# A nanobody against the strands of a START domain

The starting design is a nanobody modelled against a strand-rich face of its target, an archaeal coenzyme Q-binding protein COQ10 START domain-containing protein.

Target sequence: MVTIVEIRDVDASADEVWDIVSDVDKDPEYWNGLASIRNTRREGNLIEREVVVVFMGRKGTQRIELVPKKLIQLTMIDGPLRGSREIRLVPLGAKRTKIEVSWDIQFSAIPDFAQGFVRSRLEEGTREALDRIAKAAQARRG

Starting nanobody: QVQLVESGGGLVQAEGSLRLSCLVSGDVSRINSMGWYRQAPGKQREFVARIYRDGYTIYADSVRGRFTISKDNSKKTLYLQMGSLQPEDTAVYYCRLLSGDGYWGQGTQVTVSS

Here is the predicted structure of the unmutated complex.
Amino acid sequence: MVTIVEIRDVDASADEVWDIVSDVDKDPEYWNGLASIRNTRREGNLIEREVVVVFMGRKGTQRIELVPKKLIQLTMIDGPLRGSREIRLVPLGAKRTKIEVSWDIQFSAIPDFAQGFVRSRLEEGTREALDRIAKAAQARRG
Amino acid sequence: QVQLVESGGGLVQAEGSLRLSCLVSGDVSRINSMGWYRQAPGKQREFVARIYRDGYTIYADSVRGRFTISKDNSKKTLYLQMGSLQPEDTAVYYCRLLSGDGYWGQGTQVTVSS
Repeated sequence: MVTIVEIRDVDASADEVWDIVSDVDKDPEYWNGLASIRNTRREGNLIEREVVVVFMGRKGTQRIELVPKKLIQLTMIDGPLRGSREIRLVPLGAKRTKIEVSWDIQFSAIPDFAQGFVRSRLEEGTREALDRIAKAAQARRG
Repeated sequence: QVQLVESGGGLVQAEGSLRLSCLVSGDVSRINSMGWYRQAPGKQREFVARIYRDGYTIYADSVRGRFTISKDNSKKTLYLQMGSLQPEDTAVYYCRLLSGDGYWGQGTQVTVSS
């Protein structure tokens, strides 16, 4: 089990950041590792979806739970990775928010020769996604 | 290699209280957060509460003000203090670590009678 944590402070309110991150249908616009998604079930704040990841076109199934304005929990039910991703929002002020993305990944399920690549892709991809999210949230500050 | 044992469930009258415990065994030194979930009959499992290493807590709106999550690192135990219980709180309660998919306890049944 390995935890990866990436943090970004954003010059936008928690509500403005939430409007961006909670629109999970747009995840491929922010998360470069996703090629496509298809929601299979949506019931309020619970979402189940199929995804195709960019890496070798592999497929997966994910469950997402939204805790409005505060937390997005994503569980990788089936697919190339085992684990979860979590996005929490912590208000730092009226126009400033900390975004924390954490991954809990079972690297023991990944061949030794590929673990460094997978870790590097998760870290880089998360930083790039946070940059895109920050830009989008700050652009919505009107 | 991480094991979770929930306890403290039972039958309680409305407006009553219960305290759930989750004993965590194995290497948990690097876990960023721990939490509680519940599943009522015929419903999907839903979030209840989460506590982070830095002490920050997040609650579902349905339990805010009535439930308190806490932890004791020396005892490797996660707690959920449940107050003002209502029949709608009837469910199997599970603890979970952000240590990967499939780290769920067996759950503990909470039944709130009207």

Residues are numbered sequentially along each chain, not by an antibody scheme. The nanobody's CDR2 loop forms salt bridges with target Glu86 and Arg88, CDR1 reaches Met1 and Glu100, and CDR3 touches Met1, Thr75 and Glu86. Framework Phe47 rests on target Val67 and Leu71.

All structures and binding effects here are a model's educated guesses, not measurements. Each mutation is made in the nanobody, and each mutant is compared with the template, the best design so far.

## The CDR3 loop

What does serine 99 to leucine do in CDR3? It is predicted to be neutral. Leucine keeps serine's contact with target Met1 and also reaches Asp104, but the extra packing brings no clear gain, so the template stays.

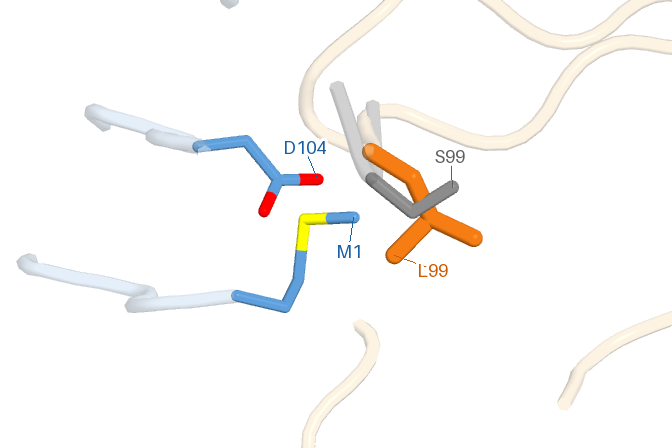
Serine 99 to leucine beside target Met1 and Asp104, with the old side chain gray, the new one orange and target residues blue. These views use one predicted model apiece and draw its polar contacts as dashes; a bond that most other predictions lack is treated as absent in the text.

What about nearby aspartate 101 to asparagine? Computed binding goes down sharply. Asp101 lies against target Thr75, while the mutant has no reliable placement. The two side chains are similar in shape, so the negative charge probably matters.

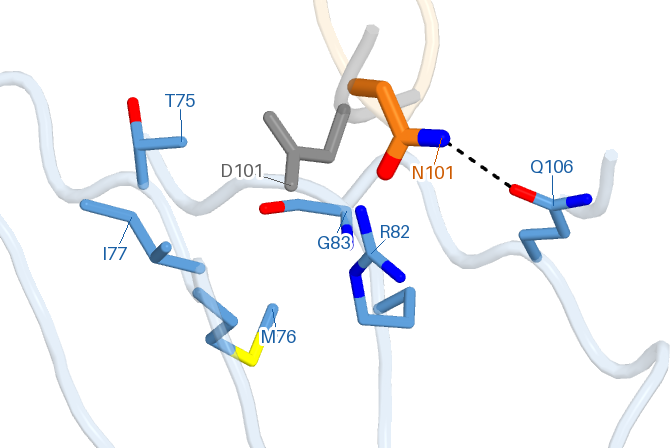
Aspartate 101 to asparagine near target Thr75, Arg82 and Gly83.

## CDR2 and CDR1

How does tyrosine 52 to phenylalanine fare in CDR2? Computed binding goes up greatly, and this mutant becomes the template. The ring still packs on target Glu86 and Arg88, though the hydrogen bond to Glu86 goes, as does framework Gln44's contact with target Leu46. The site seems to value the ring itself, and burying a polar hydroxyl may cost more than its bond repays.

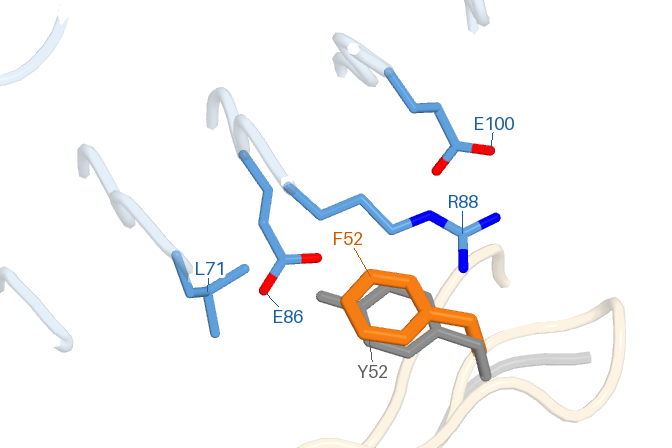
Tyrosine 52 to phenylalanine among target Leu71, Glu86 and Arg88.

Can CDR2 take isoleucine 58 to leucine? The swap is predicted to be strongly deleterious. Ile58 packs on target Lys70 and Leu71, but with leucine the model finds no convincing complex. Isoleucine branches next to the backbone, a shape that may suit this spot.

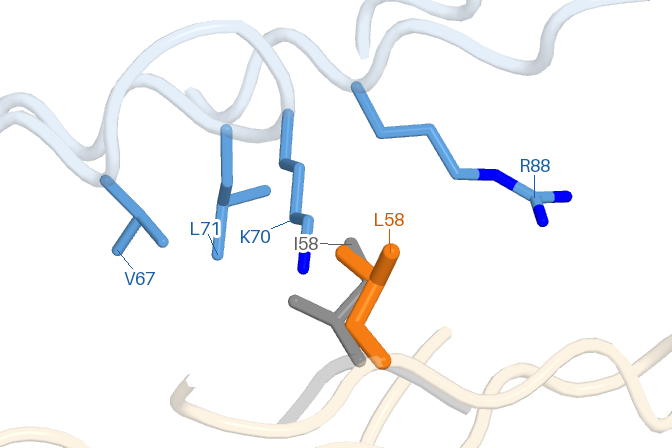
Isoleucine 58 to leucine near target Val67, Lys70 and Leu71.

What follows from arginine 50 to lysine in CDR2, with tyrosine 103 to threonine in CDR3? Computed binding goes far down. Lys50 keeps the salt bridge to target Glu86 and packs on Leu71, which framework Phe47 no longer touches. Tyr103 only grazes target Gln106, and threonine makes no lasting contact. Either mutation could be responsible.

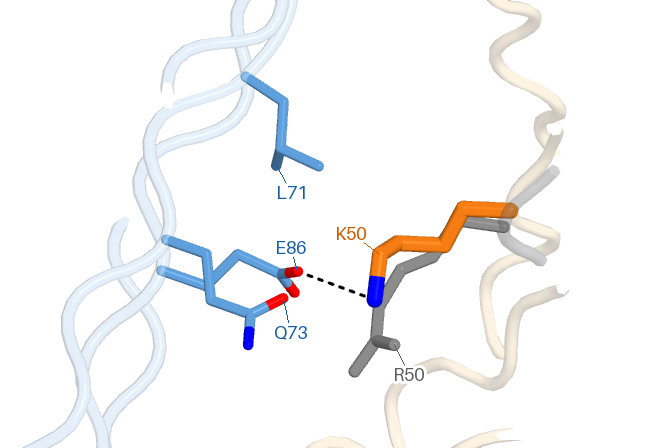
Arginine 50 to lysine beside target Leu71, Gln73 and Glu86.

Is there a place in CDR1 for asparagine 32 to aspartate? This is predicted to be highly deleterious. Asn32 hydrogen-bonds to target Glu100 and Ser102, whereas the mutant cannot be placed with confidence. Aspartate lacks the amide's hydrogen donor and would probably repel Glu100.

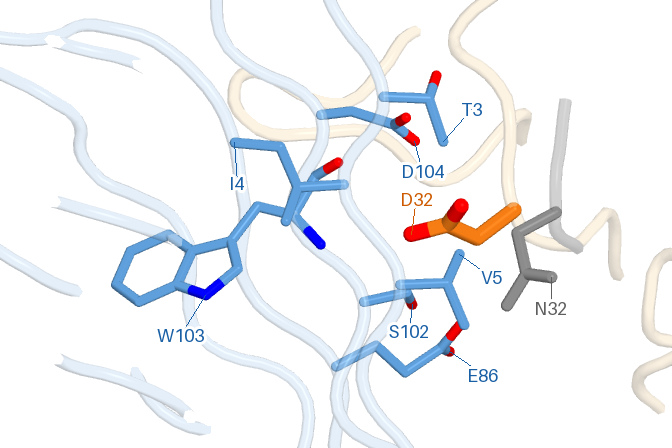
Asparagine 32 to aspartate, overlaid on the template's pose, near target Thr3, Glu86 and Ser102.

What if aspartate 54 to leucine in CDR2 accompanies aspartate 101 to serine in CDR3? Computed binding goes down steeply, leaving no dependable pose. In this template, Asp54 forms a salt bridge with target Arg88, despite the like charge of Glu100 nearby, and Asp101 forms one with Arg63. Losing both bridges is a plausible cause, though their shares cannot be separated.

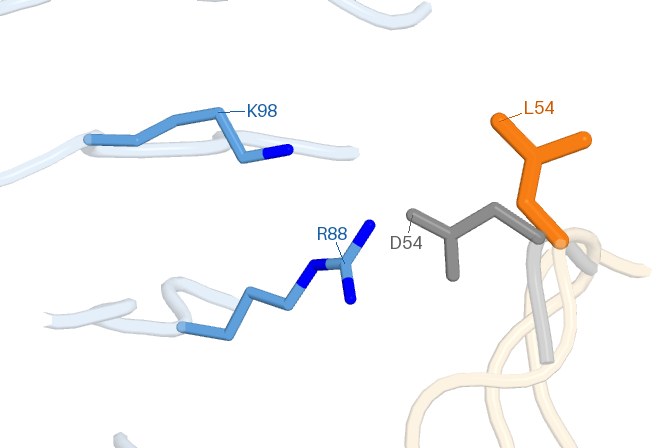
Aspartate 54 to leucine, overlaid on the template's pose, near target Arg88 and Lys98.

## The start of CDR3

Does leucine 98 to isoleucine matter? It is predicted to be very deleterious, and the mutant's placement is uncertain. Leu98 has no persistent target contact in this template, so contacts offer no explanation. It may help shape the loop.

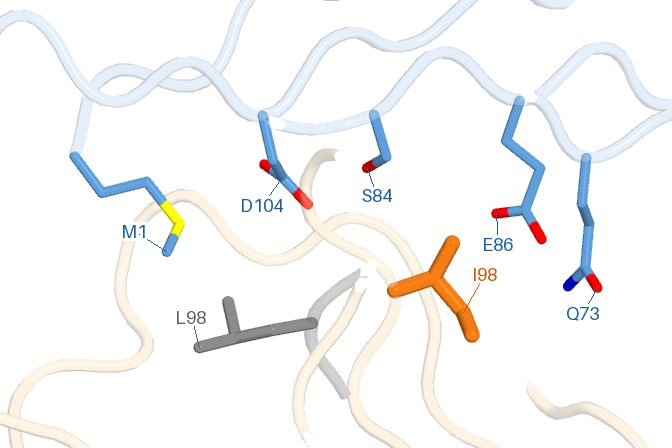
Leucine 98 to isoleucine, overlaid on the template's pose, near target Met1, Gln73 and Ser84.

And arginine 96 to lysine, in the same loop? Computed binding hardly moves, and the template stays. The hydrogen bond to target Thr75 disappears, while Phe47 gains a backbone hydrogen bond to target Glu65 and Leu98 meets target Asp104. The lost bond appears dispensable, or is offset by these gains.

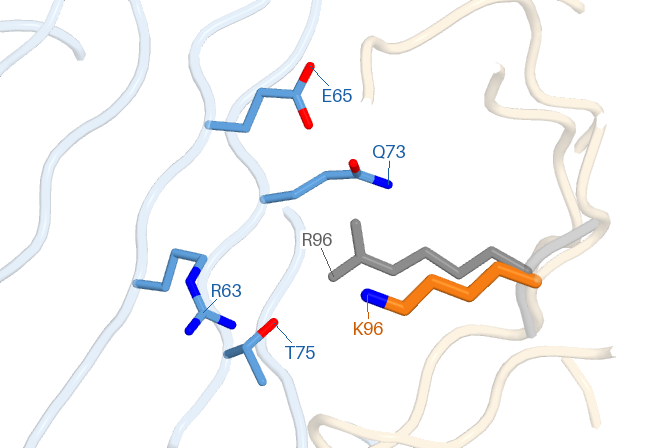
Arginine 96 to lysine near target Arg63, Glu65 and Thr75.

## Across CDR2 and CDR3

How does CDR2 respond to phenylalanine 52 to asparagine plus aspartate 54 to leucine? Computed binding goes down heavily, with no trustworthy pose. The pair removes both the ring lying on target Glu86 and Arg88 and the salt bridge to Arg88, and either loss could matter.

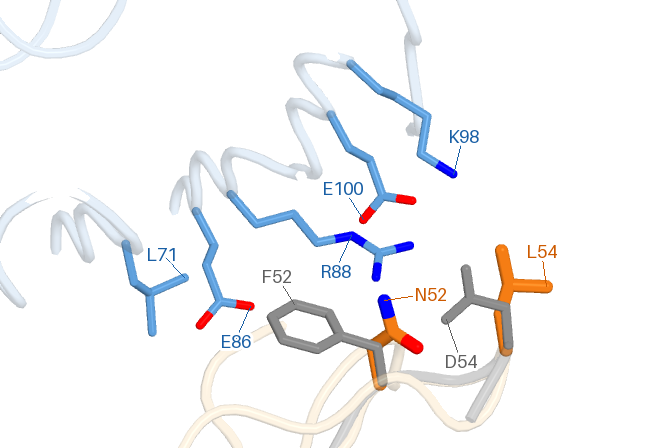
Phenylalanine 52 to asparagine and aspartate 54 to leucine, overlaid on the template's pose, near target Glu86 and Arg88.

What comes of isoleucine 58 to glutamine with leucine 98 to isoleucine? The combination is predicted to be severely deleterious, and the model cannot settle on a complex. Polar glutamine replaces the side chain packed on target Lys70 and Leu71. However, Ile98 alone already causes a large drop, so little is learned about Gln58.

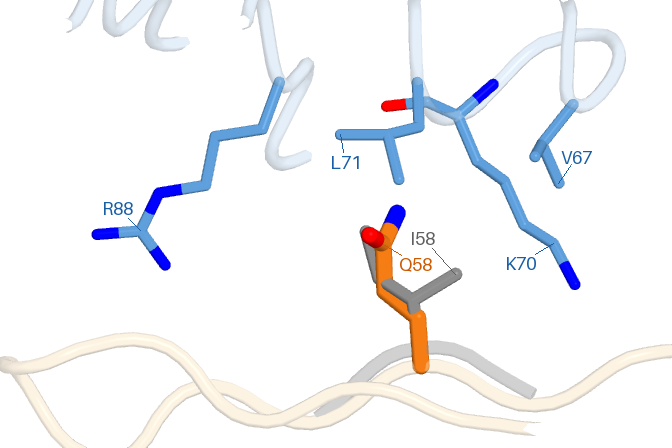
Isoleucine 58 to glutamine, overlaid on the template's pose, near target Lys70 and Leu71.

What does leucine 98 to methionine bring? Computed binding goes down a long way. Met98 reaches target Gln73, Arg50 hydrogen-bonds to it, and both Arg50 and Phe52 meet target Leu71. Meanwhile Asn32, Tyr37 and Phe47 lose their respective contacts with target Glu100, Gln73 and Leu71. The new contacts apparently do not repay those displaced.

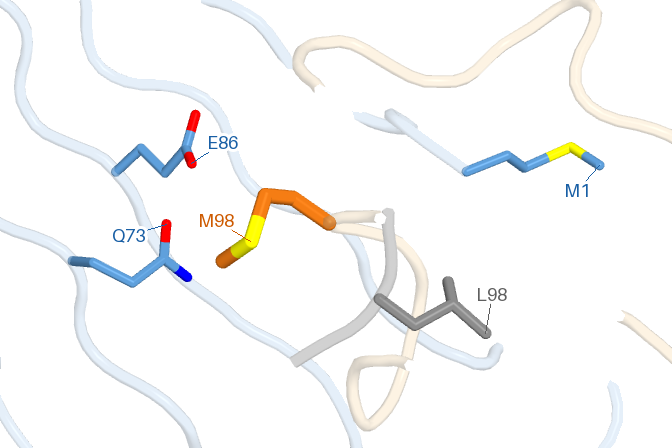
Leucine 98 to methionine near target Met1, Gln73 and Glu86.

How does arginine 50 to proline play out? The mutation is predicted to be strongly deleterious, with no credible docking. Proline cannot form arginine's salt bridge to target Glu86 and may also distort the nanobody's backbone.

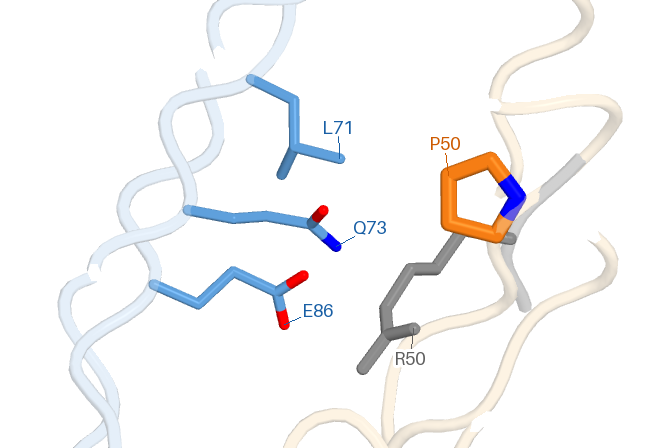
Arginine 50 to proline, overlaid on the template's pose, near target Gln73 and Glu86.

And phenylalanine 52 to proline? Again computed binding goes far down and the pose is unreliable. Proline's small ring probably cannot cover target Glu86 and Arg88 as the aromatic one does.

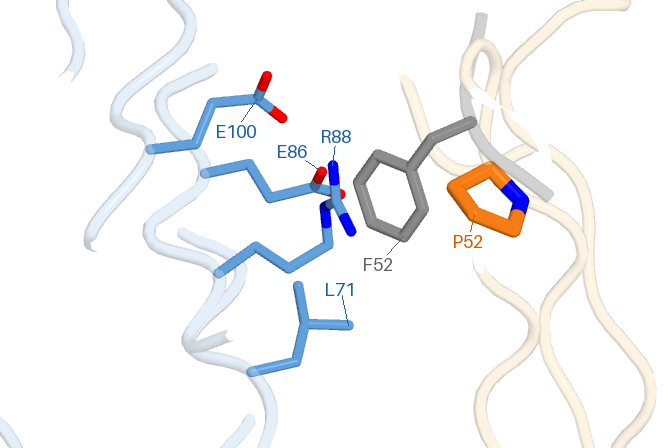
Phenylalanine 52 to proline near target Leu71, Glu86 and Arg88.

What happens with tyrosine 59 to histidine, further along CDR2? It is predicted to be beneficial, and this mutant becomes the template. Both residues make the same backbone hydrogen bond to target Lys70, so the contacts leave the gain unexplained.

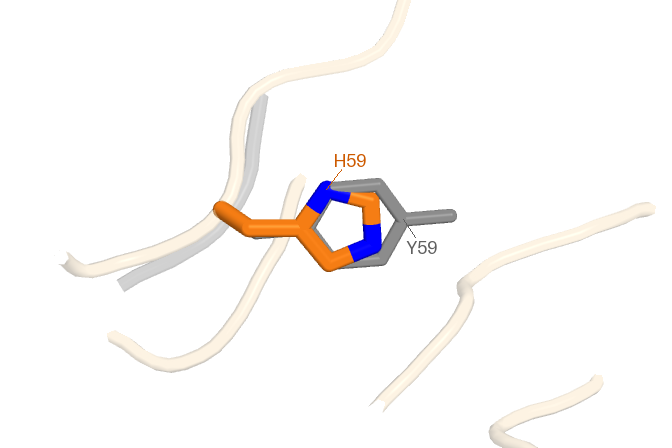
Tyrosine 59 to histidine, with no target residue close enough to be drawn.

What is the effect of phenylalanine 52 to alanine? Computed binding goes down markedly, and no firm pose emerges. Alanine is gentler on a backbone than proline, which suggests that the missing ring against target Glu86 and Arg88 is the common problem.

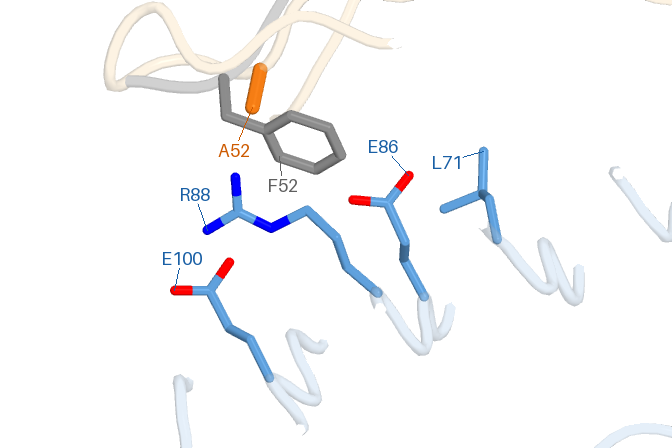
Phenylalanine 52 to alanine near target Leu71, Glu86 and Arg88.

What about serine 99 to leucine together with glycine 100 to isoleucine in CDR3? Computed binding goes up, and both mutations are kept. The old residues only skim the target. Now Leu99 packs on target Gln73, Ser84 and Glu86 and makes a backbone hydrogen bond to Thr75, while Ile100 covers Met1 and Gly83. Leu98 shifts from target Gln73 and Ser84, its partners in the template, to Met1 and Asp104.

The larger side chains seem to let the loop fill more of the surface. Leu99 alone is neutral on the starting design and Ile100 is never tried alone, so the credit belongs to the pair.

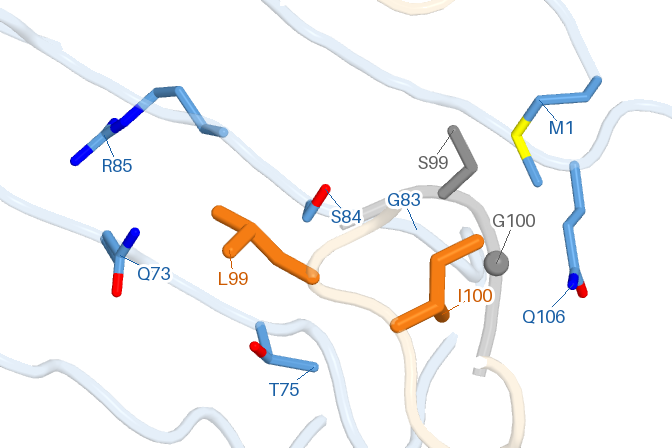
Serine 99 to leucine and glycine 100 to isoleucine, with the old nanobody overlaid on the new pose, near target Met1, Thr75, Gly83 and Ser84.

## The whole interface

The best design carries Phe52, His59, Leu99 and Ile100. Its interface is modelled with confidence, and its computed binding is far above that of the start.

Final nanobody: QVQLVESGGGLVQAEGSLRLSCLVSGDVSRINSMGWYRQAPGKQREFVARIFRDGYTIHADSVRGRFTISKDNSKKTLYLQMGSLQPEDTAVYYCRLLLIDGYWGQGTQVTVSS

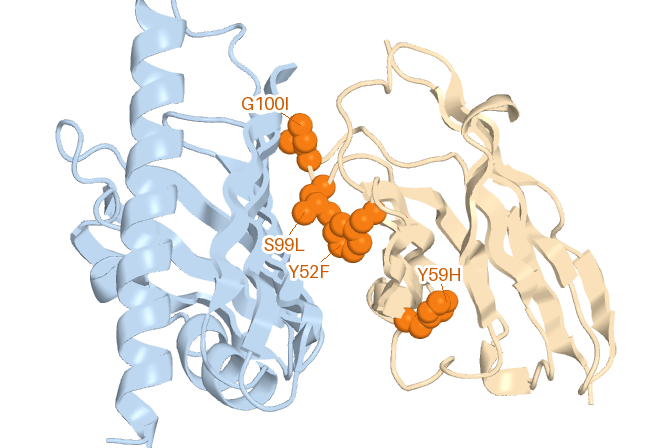
The final complex, with the target pale blue, the nanobody pale orange and the side chains that differ from the start as orange spheres.

The predictions favor an aromatic ring without a hydroxyl at nanobody position 52, lying on target Glu86 and Arg88, with Arg50 and Asp54 supplying the opposite charges. They favor Asn32's neutral amide beside target Glu100 and an acidic residue at 101 facing Arg63. Nonpolar packing comes from Ile58 on target Lys70 and Leu71, supported by the untested Phe47, and from Leu98, Leu99 and Ile100 across the patch from Met1 to Gln73. Histidine is preferred to tyrosine at 59, and position 96 accepts arginine or lysine.

The predictions argue against a small side chain at 52, proline at 50 or 52, a negative charge at 32 and loss of the charge at 101. At 58 and 98, even closely related hydrophobic replacements are best avoided.